The target was the toxin RelE1 from Pseudomonadota: MPRLIWSPAALWDVERLYRFLADKNPDAARRAAKSIREGMNILRDQPGAGRPVEDMEPEFREWFITFGDSGYVSLYRFDGETAVVLAVRHQREAGY

The starting binder was a nanobody, numbered sequentially along its chain: QLQLQESGPGLVKPSETLSLTCTVSGGSISGDFAYWGWIRQPPGKGLEWIGHIFFEEFTRYNPSLENRVTISVDTSKNQFSLKLSSVTAADTAVYYCARSYVDIDSPGDVDVRGQGTLVTVSS

All structures and outcomes were computed, not measured: effects on binding were inferred from how the interfaces of predicted complexes were rated.

The first mutant combined F33L and D103W in the binder and ranked lower than the starting design. F33, in CDR1, had rested against target A33, K34 and R37 and made a backbone hydrogen bond to target Y18. D103, in CDR3, had sat near the like charge of target E15. The mutant could not be placed reliably on the target, so its contacts were unknown and neither replacement could be blamed alone.

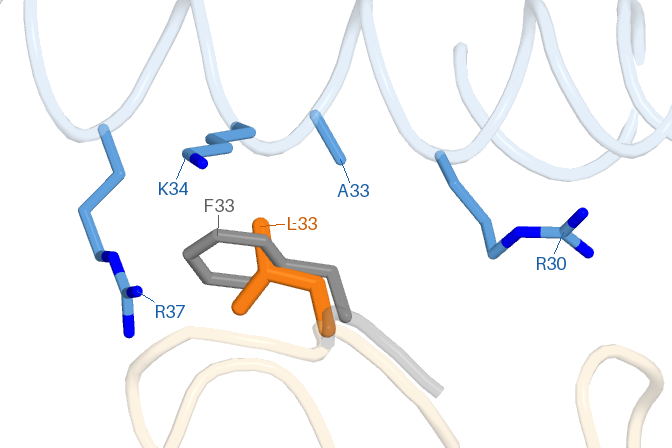
F33L is shown with target R30, A33, K34 and R37, with the old side chain in gray, the new one in orange and target residues in blue. Dashes in these pictures mark polar contacts in a single prediction; the description keeps to bonds found in a majority of the models.

With the single replacement Y101I in CDR3, predicted affinity rose. The tyrosine had lain against target R30, whereas the isoleucine made a backbone hydrogen bond to target Y18. An isoleucine side chain cannot form hydrogen bonds, so its smaller shape may have helped by letting the loop settle differently. This mutant became the baseline, the design on which further replacements were made.

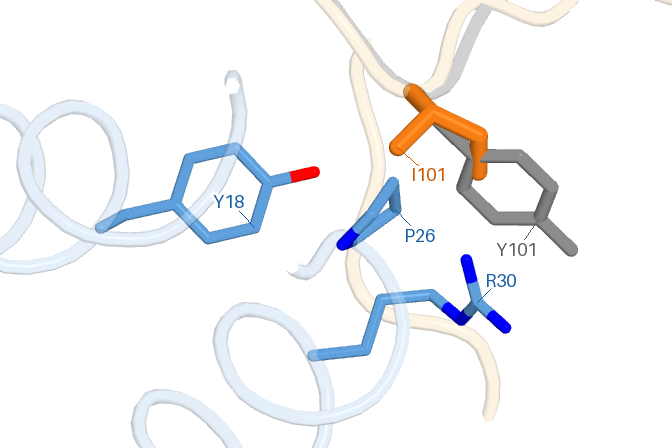
Y101I is shown beside target Y18, P26 and R30.

Y35D, F58Y and D103W together came out far behind in the prediction. In the baseline, binder Y35 had hydrogen-bonded to target E15 and touched Y18, while binder F58 had covered target L11, W12 and E15. No dependable pose emerged for the mutant. Although D103W removed an acid near E15, Y35D put another where a hydrogen-bond partner had been, one plausible source of the loss.

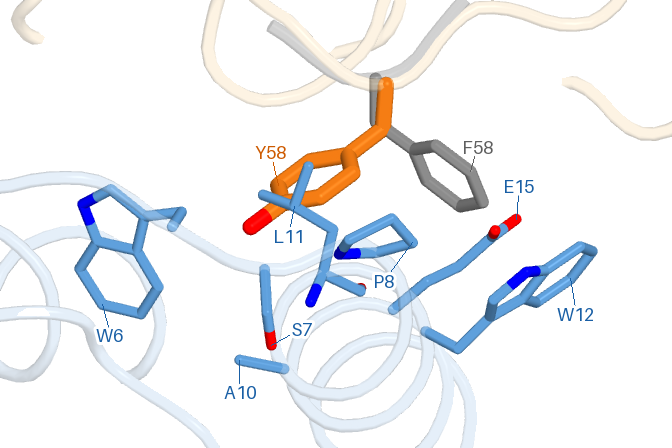
F58Y is overlaid on the earlier design's pose, with target W6, S7, P8, A10, L11, W12 and E15.

A mutant carrying F55Q, I101L and D103W was expected to be a much weaker binder. F55, in CDR2, had nestled among target W6, L11, V14, A33 and R37, with a backbone hydrogen bond to R37. Polar glutamine would probably suit this largely hydrophobic patch poorly. However, the mutant's placement was uncertain, and changing binder I101 at target Y18 or adding bulk at binder position 103 could also have mattered.

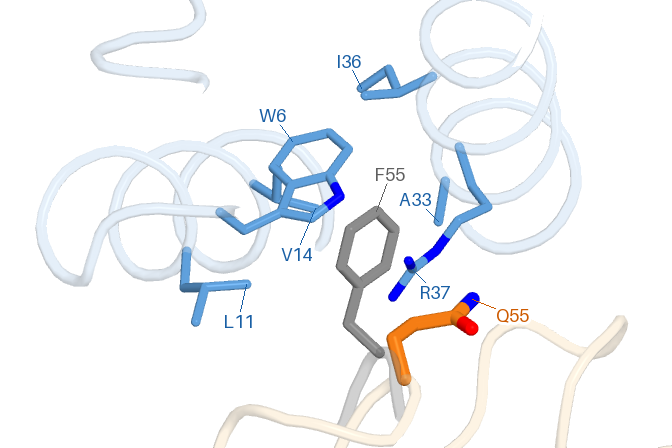
F55Q is laid onto the earlier design's pose among target W6, L11, V14, A33, I36 and R37.

Pairing F54W with S106L made predicted affinity fall sharply. Binder F54 had pressed against target V14, E15 and Y18, while S106 had made no lasting contact. The prediction gave no trustworthy arrangement for the new complex, so the contacts did not explain the fall.

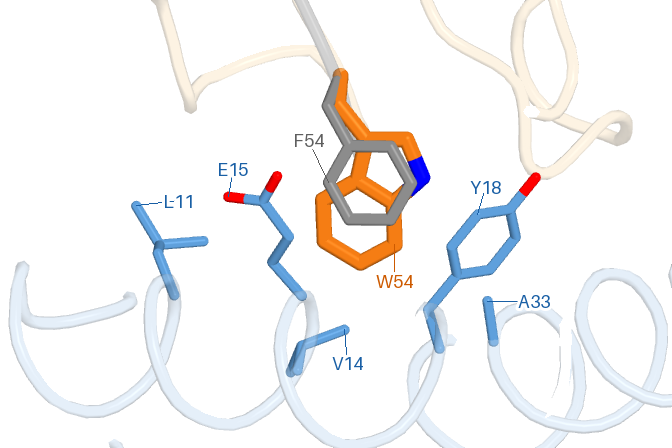
F54W is superimposed on the earlier design's pose, with target L11, V14, E15, Y18 and A33.

Next came E56G, F58I and D109E, which ranked far lower than the baseline. Binder E56 had leaned on target R37, and binder F58 on target L11, W12 and E15; binder D109 had no steady partner. Losing the aromatic ring or loosening CDR2 with glycine might have hurt, but without a reliable pose these remained guesses.

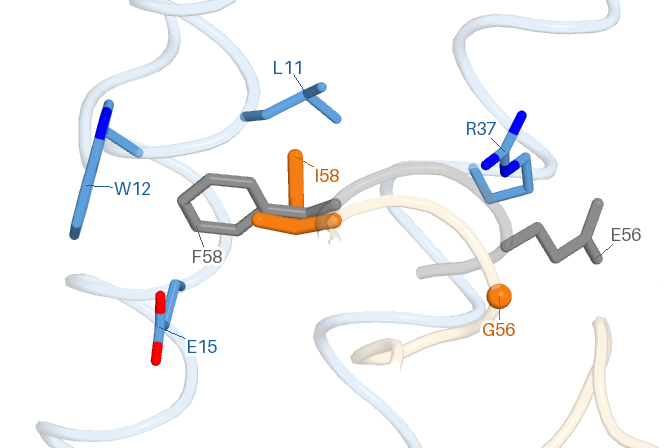
F58I and E56G are overlaid on the earlier design's pose beside target L11, W12, E15 and R37.

The modelled interface improved with E56F and D103S. Binder F56 lay against target R37, as the glutamate had, and an aromatic ring can offer arginine a broad, flat surface. Binder S103 made no steady contact, but the negative charge near target E15 was gone. Better packing, less repulsion or both could have accounted for the gain, and both replacements entered the baseline.

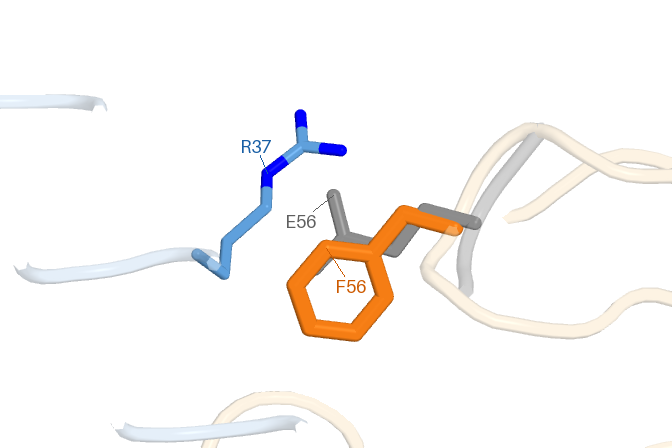
E56F is shown next to target R37.

G31D, alone in CDR1, came out ahead in the prediction. The glycine had made no consistent contact, whereas the aspartate formed a salt bridge with target K34. The gain probably came from giving an unused position a charge complementary to its neighbour on the target. D31 was carried forward.

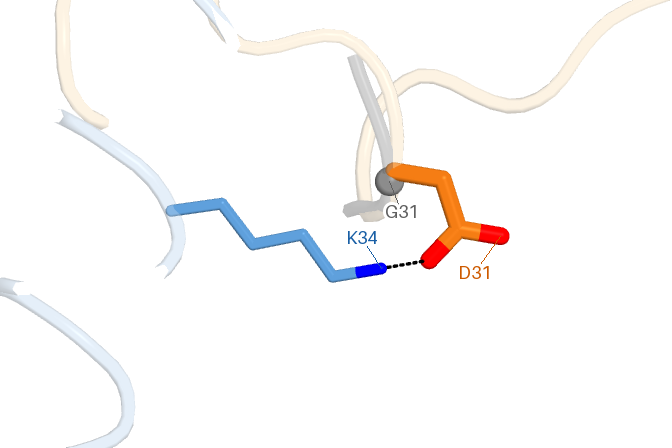
G31D is shown with target K34.

When F54W, S106L and P107G were introduced together, predicted affinity rose. Binder W54 kept the phenylalanine's contacts with target V14, E15 and Y18, and binder L106 gained a contact with target R19. Binder G107, like the proline, had no steady partner.

The first two replacements had fared badly as a pair, so their effect depended on context. Exchanging rigid proline for flexible glycine may have let CDR3 accommodate them, but the baseline had also acquired E56F, D103S and G31D, so P107G could not take sole credit. All three new replacements were kept.

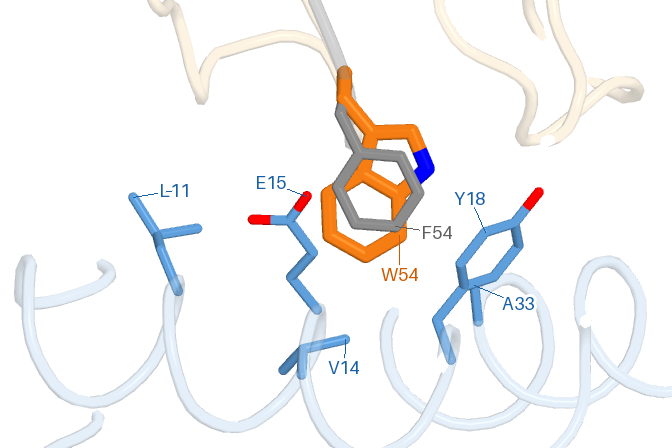
F54W is shown among target L11, V14, E15, Y18 and A33.

The mutant with D31I, Y35R and E57Q ranked far lower. Each replacement removed a side chain that had made a polar link: binder D31 and E57 had formed salt bridges with target K34 and R37, respectively, and binder Y35 had hydrogen-bonded to target E15. The mutant found no convincing pose. Making the binder more positive opposite a basic stretch of the target was a plausible cause.

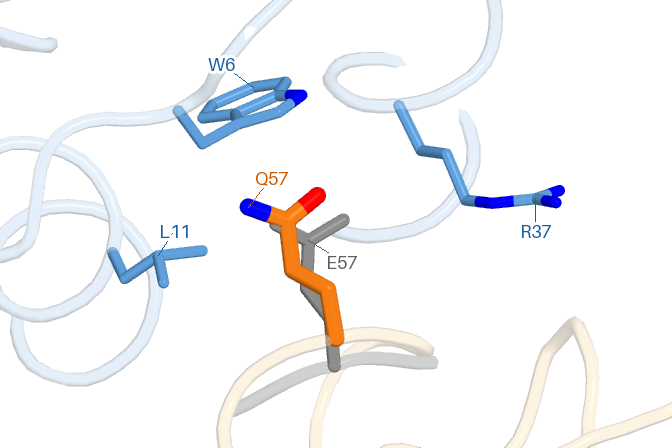
E57Q is shown with target W6, L11 and R37.

D32S by itself caused a steep fall in predicted affinity. Binder D32 had formed a salt bridge with target R30, and with serine there the complex could no longer be modelled with confidence. Because nothing else changed, this was good evidence that the aspartate mattered, most likely through its charge.

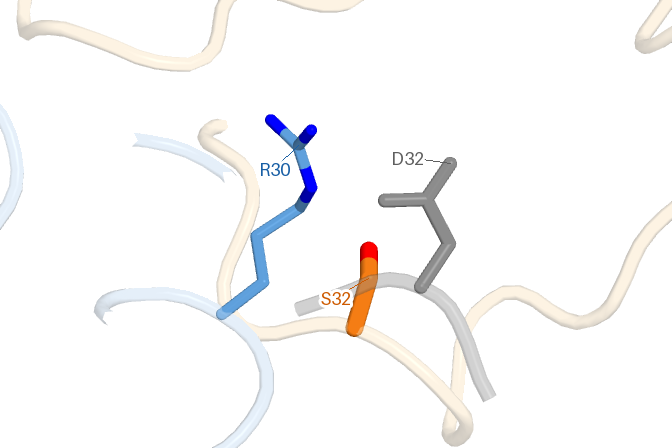
D32S is shown beside target R30.

Combining W54D, F56W and R60K gave what was expected to be a far weaker binder. Binder W54 had covered target V14, E15 and Y18, binder F56 had met target R37, and binder R60 had formed a salt bridge with E15. The new contacts could not be established. An acid replacing an aromatic ring next to E15 was the most obvious chemical mismatch, though the two milder changes were not tested separately.

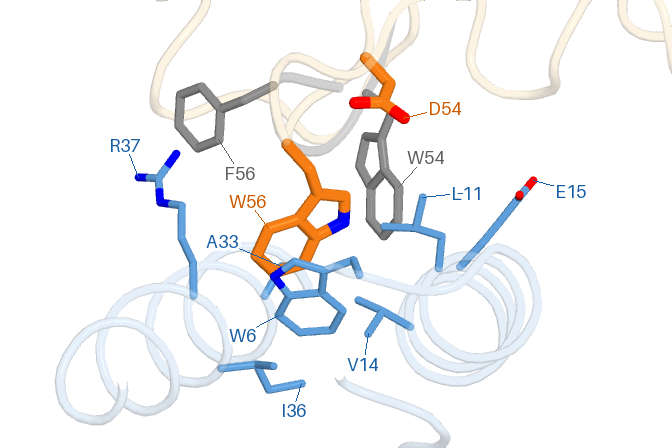
F56W and W54D are shown with target W6, L11, V14, E15, A33, I36 and R37.

With A34D in CDR1, the modelled interface deteriorated markedly. The alanine had only grazed target Y18 and R30, while the aspartate pressed against R30 and formed a salt bridge with it. These contacts did not explain the loss. Confining a charge in a tight, partly buried spot may have cost more than the new bridge returned.

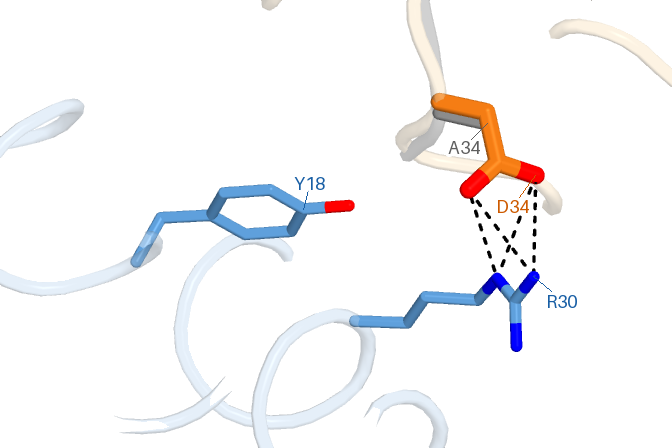
A34D is shown with target Y18 and R30.

F33M together with E57K finished well behind the baseline in the prediction. Binder M33 retained the ring's contacts with target R30, A33, K34 and R37. Binder K57, however, only brushed target W6, where the glutamate had lain against W6 and L11 and paired with R37.

The changes spread further. Binder S30 gained a backbone hydrogen bond to target R37 while binder F55 lost its own, and binder Y35 and F58 lost their packing against target E15 and L11, respectively. Charge reversal beside R37 may have shifted the interface, although a contribution from F33M could not be excluded.

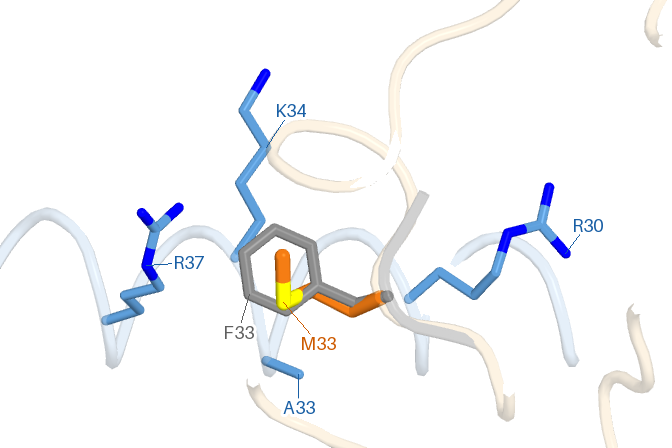
F33M is shown against target R30, A33, K34 and R37.

Predicted affinity dropped a long way with R60F, V102I and L106D. Binder R60 had paired with target E15, binder V102 had just reached target A22, and binder L106 had rested on target R19. An aspartate near R19 might have seemed attractive, but there was no reliable pose to show such a pairing. Losing the salt bridge to E15 was one possible reason for the drop.

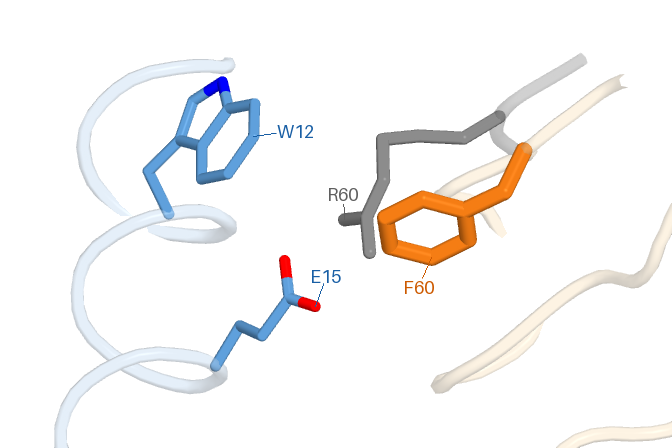
R60F is shown beside target W12 and E15.

A mutant bearing D31Y and F55M ranked much lower. Binder D31 had supplied the salt bridge to target K34, and binder F55 had occupied the patch around target W6, L11 and V14. The mutant's position on the target was unresolved. Tyrosine lacks the charge and methionine the flat ring, so either replacement could have been responsible.

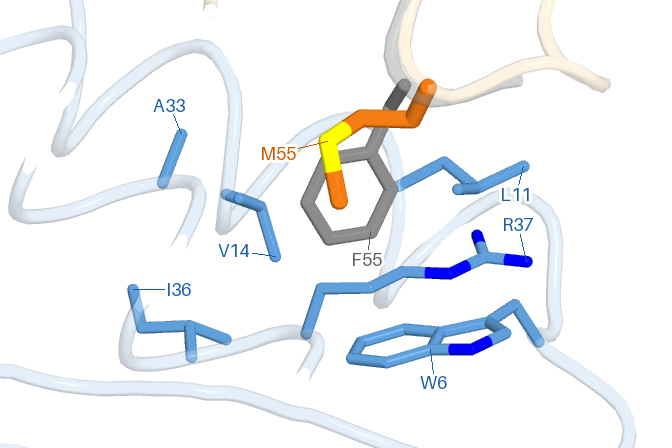
F55M is laid onto the earlier design's pose, with target W6, L11, V14, A33, I36 and R37.

The best design overall carried G31D, F54W, E56F, Y101I, D103S, S106L and P107G. It ranked far higher than the starting nanobody, and its interface was predicted with confidence.

Its sequence was: QLQLQESGPGLVKPSETLSLTCTVSGGSISDDFAYWGWIRQPPGKGLEWIGHIWFFEFTRYNPSLENRVTISVDTSKNQFSLKLSSVTAADTAVYYCARSIVSIDLGGDVDVRGQGTLVTVSS

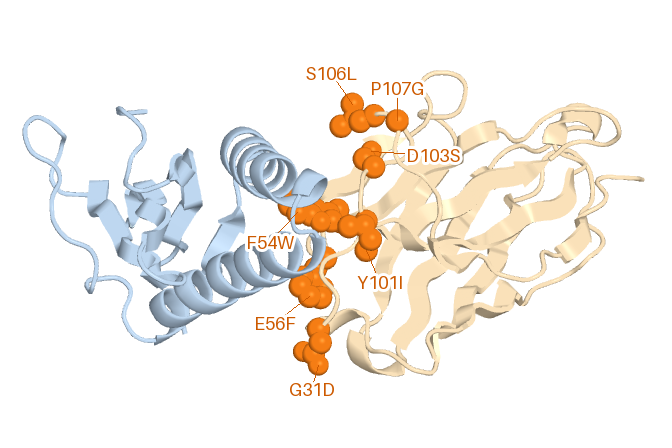
The whole final complex is shown with the target in pale blue, the binder in pale orange and the side chains that differ from the start as orange spheres.

Against this mostly helical site, the predictions favored an aromatic core bordered by complementary charges. In the binder, W54, F55 and F58 covered the target surface formed by W6, L11, W12, V14 and Y18, while binder F33 and F56 lay against target R37. Acids at binder positions 31, 32 and 57 matched target K34, R30 and R37, respectively, with single replacements supporting the first two. Target E15 was met by a hydrogen bond from binder Y35 and the positive charge of binder R60. In CDR3, the favored combination was isoleucine at 101, which finally also touched target P26 and R30, neutral serine at 103, and leucine at 106 followed by glycine.

The predictions disfavored mutants that removed those charge partners or traded the core rings for nonaromatic side chains, although most such replacements were tried only in combination. The same caution applied to tryptophan at binder position 103. At binder position 34, small alanine was favored over aspartate even though the acid made a salt bridge, so a complementary charge was not enough by itself.